Researcher: The starting design is an 89-residue minibinder against a 2Fe-2S ferredoxin-type domain-containing protein from Marispirochaeta aestuarii.

Target: MARLTVQPENRSYPLSATVSLLNTLLRNSHPIQHKCGGKTQCGTCRIRILEGSRFLNPVGENELNRLGQENLAAGLRLACQTFAYGDVSIEIPKD

Starting binder: SIKIGDITIPPNPVEDQQGNPAYIATLVDKDGNAGAALWPAKLHKKIVKDLKDLAKRAGDKLSSKEIVKEIKKIFRKHGVPAEEMEMNN

The two are predicted to dock like this:
């Protein structure tokens, strides 16, 4: 079973390939901003990929438009748009 | 990658947890909700054909819920469990 690990808390949750990282966090009551209900319109569900980037779905056009190339290069993704089929470690950036 | 309406299908399969080749596709509906779909690689050509046919007959006329329902019908037709397609809110 793939797992999502959140740092620095070192909390780990079961991760299904068809459940977004946002919904995985929400279903496990892990705090994360998501003002637009997980839609790409606001870009508030930001996460930083620490490990496991090779297991992620490709960045979509909406996600690219909201984050921009610089943020993507820095390892940022939108949790609502991110799906993984292997173990992933993230942090949730502070505002 | 192949784009079929709101669905994006990567060009190469991945291995599922049992080591079997599978495709993972993502979609973003017209309301901005993201989802994912997973199917065995051996069914890829058949699934893609049916998804293309769905996109042609749906155009812009089907709601997000109707499109998901149609994808699940395609999955049942080919013996893929309906839960291998999920929209996330």
């Amino acid at each position: 079973m793939a797992r999502l690990t959140v740092q620095p808390e070192n909390r780990s949750y079961p991760l299904s390939a068809t459940v977004s990282l946002l919904n995985t966090l929400l279903r496990n009551s892990h705090p994360i901003q998501h003002k637009c209900g997980g839609k790409t319109q606001c870009g508030t569900c930001r996460i930083r990929i620490l490990e496991g980037s090779r297991f992620l779905n490709p960045v979509g056009e909406n996600e690219l438009n909201r984050l921009g190339q610089e943020n993507l290069a820095a390892g940022l993704r939108l949790a609502c748009q991110t799906f993984a089929y292997g173990d992933v470690s993230i942090e949730i950036p502070k505002d | 990658s192949i784009k079929i309406g709101d669905i994006t299908i990567p060009p190469n399969p991945v291995e599922d947890q049992q080591g079997n080749p599978a495709y993972i596709a993502t979609l973003v509906d017209k309301d901005g909700n993201a989802g994912a779909a997973l199917w065995p690689a051996k069914l890829h050509k058949k699934i893609v054909k049916d998804l293309k046919d769905l996109a042609k007959r749906a155009g812009d006329k089907l709601s997000s819920k109707e499109i998901v329902k149609e994808i699940k019908k395609i999955f049942r037709k080919h013996g893929v469990p309906a839960e291998e397609m999920e929209m996330n809110n």

How does it sit?

Modeller: Every structure and binding effect here is computed, and none comes from a laboratory measurement. The binder lays its strands across two target aromatics: V14 and I24 meet the target's Y85, while T26, A34 and A36 cover its F83. Binder P10, Q17 and T26 touch target P58, M1 and N57, respectively. In the binder's terminal loop, E86 forms a salt bridge with target R27, and N88 hydrogen-bonds to target T18, S20 and N23.

Researcher: What does the binder substitution H44N mean for target engagement?

Modeller: Engagement is predicted to be stronger. Position 44 lies in helix 1, where neither residue keeps contact with the target, so the effect is presumably indirect. Binder Q17 gains contact with target F55 and a hydrogen bond to the target's D87 backbone, and binder I24 reaches target N57. Binder N88 loses target V19 and its bonds to the T18 and S20 backbones. This variant becomes the template, the design on which further substitutions are made.

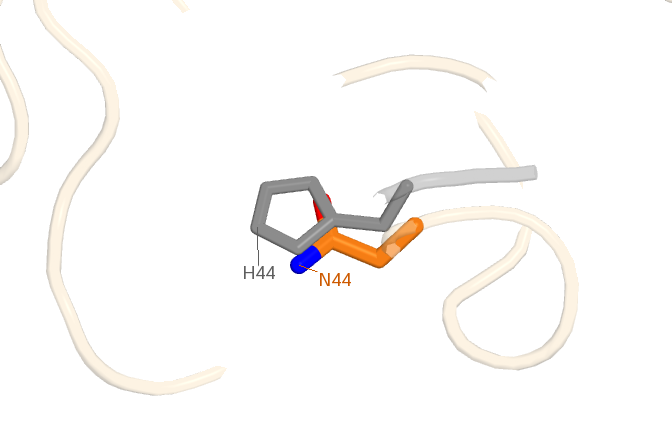
H44N, with no target residue near enough to draw; close-ups show old side chains in gray, new ones in orange and target residues in blue. Only one of the repeated predictions is pictured each time, with dashes for its possible hydrogen bonds; a bond that most other predictions lack is treated as absent in the text.

Researcher: Which way does binding move with N12D?

Modeller: No real shift is predicted. Neither the amide nor the carboxylate holds a target contact from this spot on strand 2, which may be why the added charge matters little. The template keeps N12.

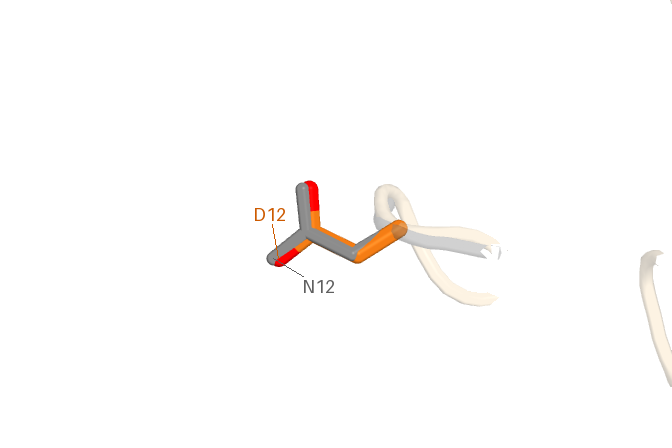
N12D, with no target residue close enough to show.

Researcher: How does D31Q/G35V affect the bound state?

Modeller: It is predicted to be greatly destabilised. Loop residue D31 only grazes target K39, as G35 on strand 4 does target F83, yet the variant cannot be placed reliably on the target. Aspartate may support the loop's shape, or branched valine may fit poorly; the pair does not separate these possibilities. Neither is kept.

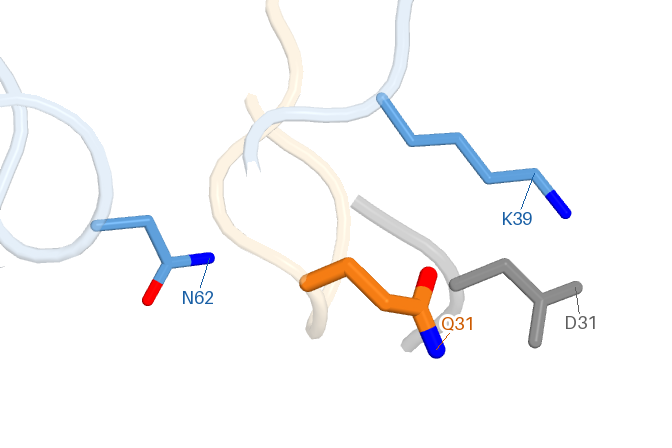
D31Q, laid onto the template's pose, with target K39 and N62.

Researcher: What should I expect for engagement from I24V/G32A?

Modeller: Probably no change, according to the prediction. On strand 3, the shorter valine retains target Y85 but loses N57. On strand 4, alanine trades glycine's backbone hydrogen bond with target Q81 for contact with target N62. Among other shifts, binder T26 gains a hydrogen bond to target N57 and binder Q17 loses one to target D87. The changes may cancel, and the template stays.

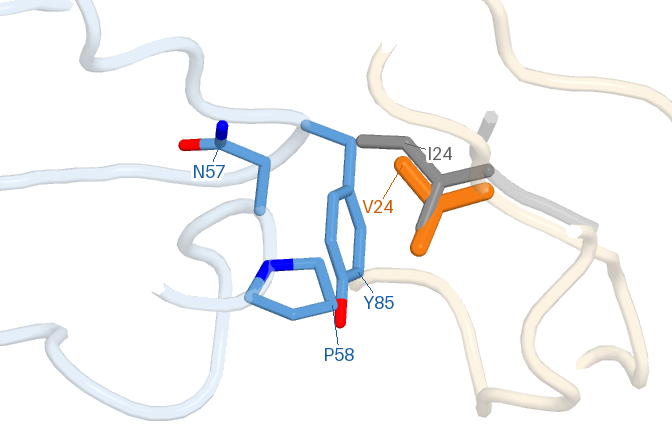
I24V with target N57, P58 and Y85.

Researcher: Does G35A alone send binding up or down?

Modeller: Predicted binding stays level. Alanine, like glycine, only brushes target F83, so a methyl group seems to fit without adding anything. Glycine stays.

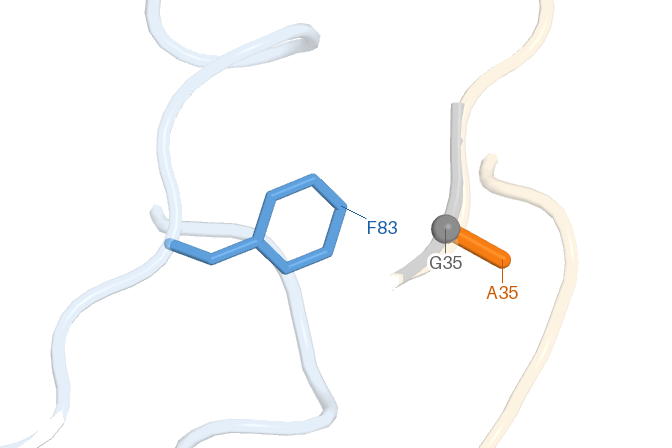
G35A beside target F83.

Researcher: What is the impact of E84D on the bound state?

Modeller: The modelled bound state is essentially unaltered. In this loop, glutamate skims target S16, T18, V19 and R27. The shorter aspartate hydrogen-bonds to S16 and T18 and rests against V19. Those bonds may merely replace bonds to water, and the substitution is not adopted.

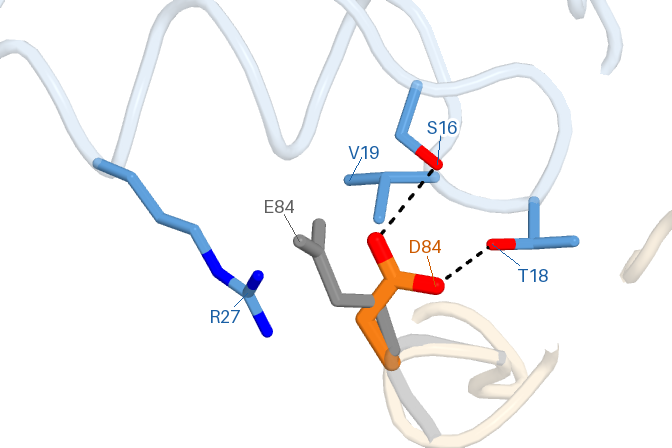
E84D with target S16, T18, V19 and R27.

Researcher: What follows for engagement from D31P/A36S?

Modeller: Far weaker engagement is predicted. In the template, D31 lightly touches target K39 and A36 on strand 4 sits against target F83; the variant has no dependable placement. Proline could distort the loop, or serine's hydroxyl could be costly to bury against the aromatic ring. Both pairs that replace D31 fare badly, which casts suspicion on that change without isolating it. The template stands.

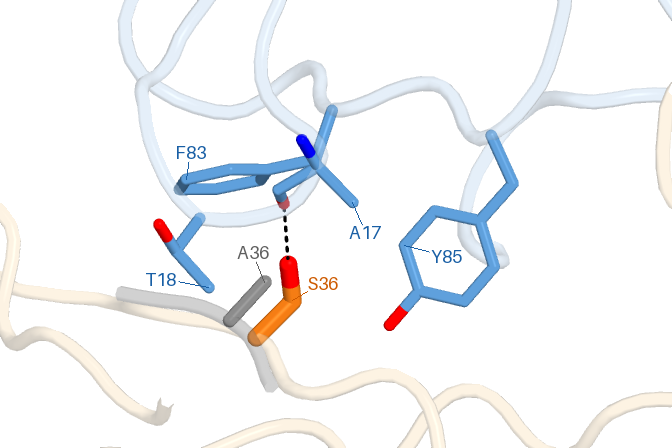
A36S with target A17, T18, F83 and Y85.

Researcher: In which direction does G35Y/E84D take binding?

Modeller: Downward: predicted binding deteriorates. D84 again reaches target S16 and V19, though without the T18 bond, and Y35 has no more hold on target F83 than glycine does. Since E84D alone is neutral, tyrosine is the likelier cause. Its contacts don't explain why, although its bulk could disturb the binder. The pair is dropped.

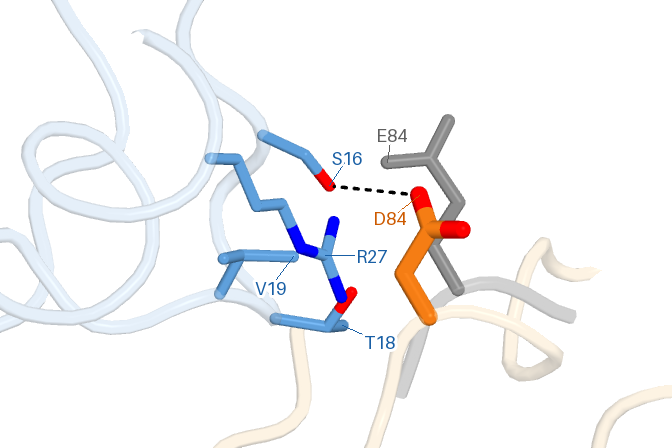
E84D in the G35Y/E84D variant, with target S16, T18, V19 and R27.

Researcher: How would you characterise the bound state with Q17N/E86Y?

Modeller: Strongly destabilised, in the prediction. Loop residue Q17 lies against target F55, G86 and D87, hydrogen-bonding to D87. Asparagine, one methylene shorter, keeps only G86. In the binder's terminal loop, tyrosine gives up E86's salt bridge to target R27 and hydrogen bond to target N23, and merely grazes target T18. Binder M85 also loses T18. Lost reach, lost charge or both could be responsible, and neither substitution is kept.

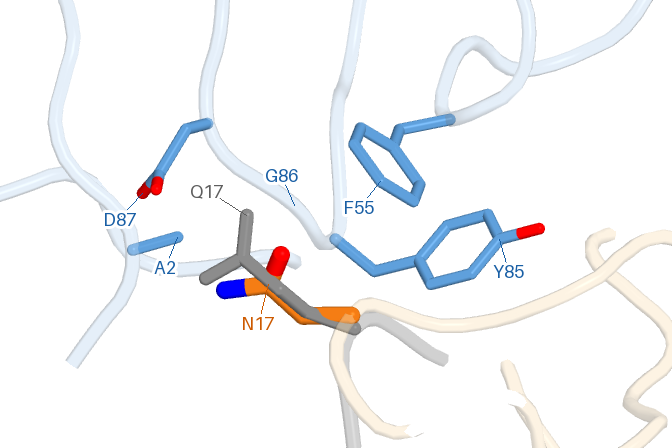
Q17N with target A2, F55, Y85, G86 and D87.

Researcher: What is the consequence of V14L for engagement?

Modeller: Much weaker engagement is expected. Both residues contact target Y85 from strand 2, and the only loss is between binder M85 and target T18, so the contacts hardly explain the size of the drop. Valine's beta-branched shape favors strands, and the longer leucine may fit less well against the ring. V14 stays.

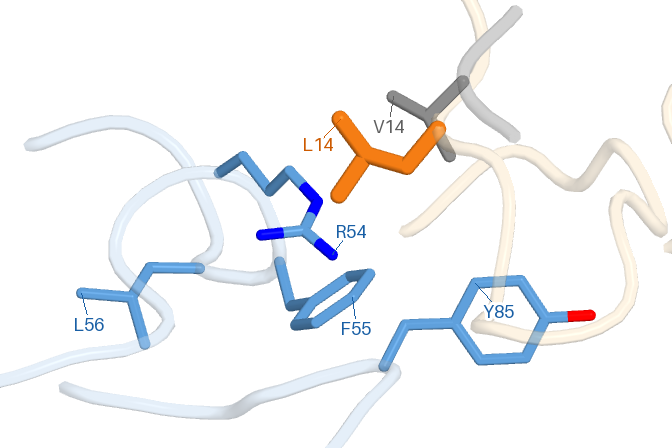
V14L with target R54, F55, L56 and Y85.

Researcher: Which way does binding go for P10T/V28T?

Modeller: Upward: predicted binding improves. P10 on strand 2 has marginal contact with target P58, as does V28 on strand 3 with target N62 and Q81. Neither threonine keeps a target contact. Elsewhere, binder N12 gains target P58 and binder E84 gains target V19. Binder T26 and L38 lose target N57 and A17, respectively, and Q17 loses a hydrogen bond to target D87 while retaining the backbone one. Threonine suits strands and supplies the backbone NH that proline lacks, so the sheet may settle better, but neither substitution can be credited alone. Both join H44N in the template.

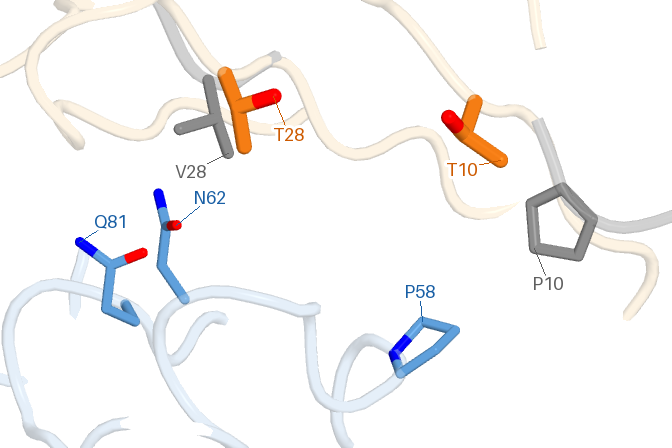
V28T and P10T with target P58, N62 and Q81.

Researcher: What does I24M/E86I do to the bound state?

Modeller: The computed bound state is destabilised. Methionine keeps isoleucine's contacts with target N57 and Y85 and adds F83, but I86 cannot form the salt bridge to target R27. Binder N12 also loses target P58, while L38 regains target A17. Losing the charge is a plausible cause, consistent with Q17N/E86Y, though E86 is not changed alone in either. The template is retained.

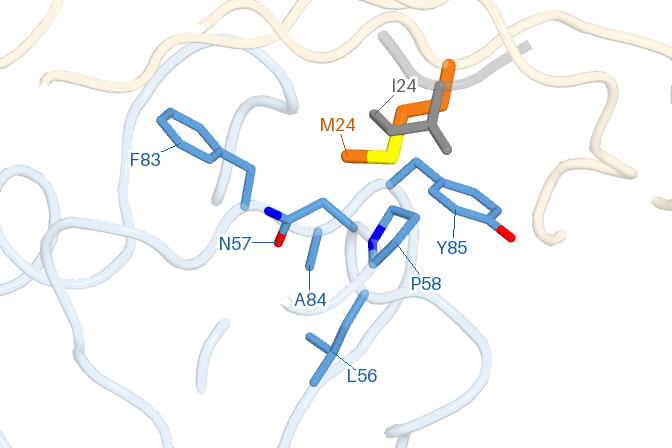
I24M with target L56, N57, P58, F83, A84 and Y85.

Researcher: How should engagement respond to D16I?

Modeller: It is predicted to weaken sharply. D16 on strand 2 only skims target F55 and Y85, and isoleucine has no lasting contact. Its neighbor Q17, however, loses target F55, G86 and the D87 backbone bond, although binder L38 gains target A17. The aspartate may help position the Q17 loop, and it stays.

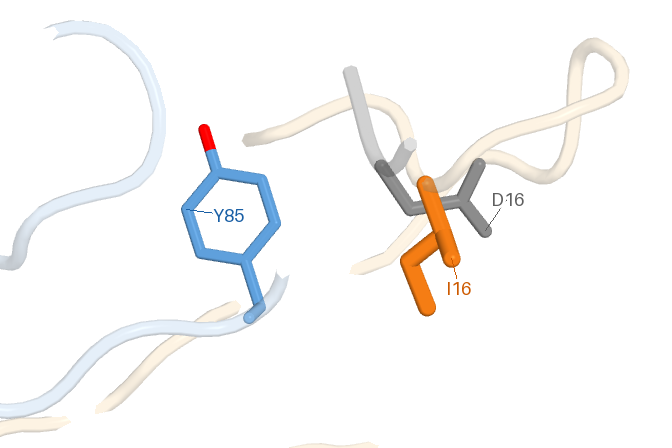
D16I beside target Y85.

Researcher: Is there a directional change in binding with G35S/K42S?

Modeller: None is predicted. Serine at 35 adds a faint touch of target T18 to glycine's faint touch of F83, again suggesting that small residues fit there. Position 42 in helix 1 has no sustained target contact as lysine or serine. Neither is carried forward.

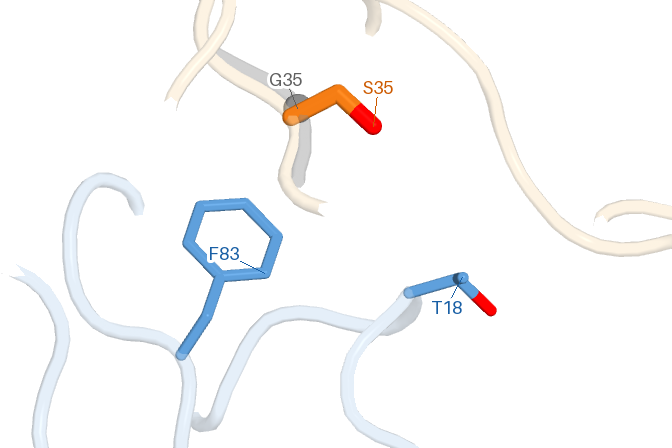
G35S with target T18 and F83.

Researcher: How does the bound state fare with P81F?

Modeller: It is about as stable in the model. Proline and phenylalanine both make only glancing contact with target T18 from this loop, and binder M85 loses its contact there. The ring apparently finds nothing to fill, and P81 stays.

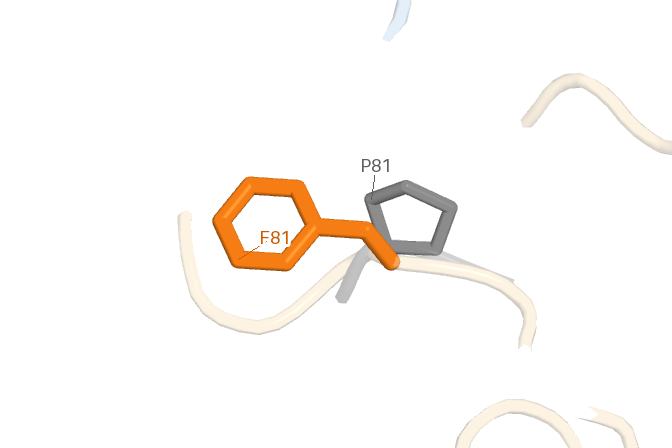
P81F, with no target residue near enough to draw.

Researcher: What do you predict for engagement with I24V/E84D?

Modeller: Essentially no change is expected. Valine keeps both of isoleucine's partners, target N57 and Y85. Aspartate keeps target V19 but loses the salt bridge that E84 makes to target R27 in this template. That bridge may be dispensable because binder E86 also pairs with R27. The template is unchanged.

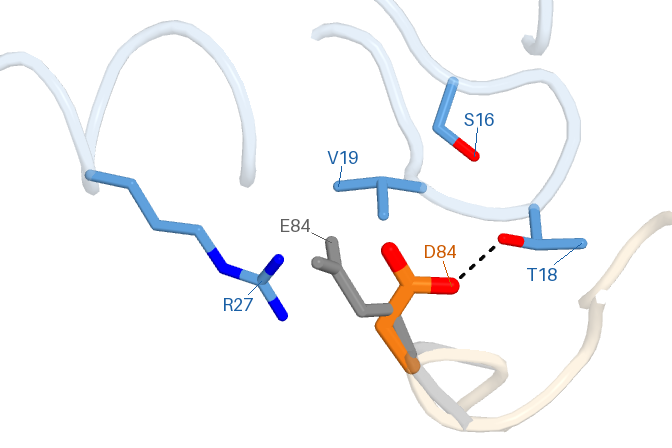
E84D in the I24V/E84D variant, with target S16, T18, V19 and R27.

Researcher: Which design is best overall?

Modeller: The one carrying P10T/V28T/H44N. It is predicted to bind far better than the start, with a confidently modelled interface, although none of the substituted residues holds a steady target contact.

Final binder: SIKIGDITITPNPVEDQQGNPAYIATLTDKDGNAGAALWPAKLNKKIVKDLKDLAKRAGDKLSSKEIVKEIKKIFRKHGVPAEEMEMNN

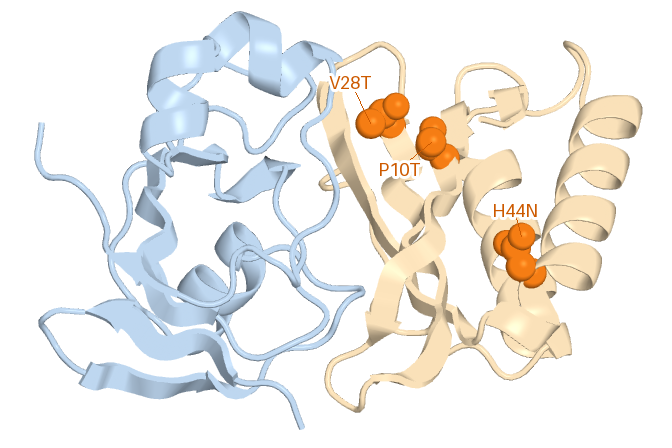
The final complex, with the target in pale blue, the binder in pale orange and the P10T/V28T/H44N side chains as orange spheres.

Researcher: What does this target want from a binder?

Modeller: The predictions favor a nonpolar strand face over the target's aromatics: binder V14, I24 and L38 against Y85, and small A34 and A36 against F83. Position 14 prefers valine to leucine, while 24 appears to accept isoleucine or valine. Around that face, they favor polar anchors: binder Q17 reaching the target's D87 backbone, with D16 beside it, acidic E86 facing target R27, and N88 bonding to target N23. Away from direct contact, they favor asparagine at 44 and threonines together at 10 and 28.

They argue against leucine at 14 and isoleucine at 16. Less certainly, because the evidence comes from pairs, they also argue against shortening Q17, removing the charge at 86, replacing D31, making 36 polar, or putting anything bulkier than alanine or serine at 35.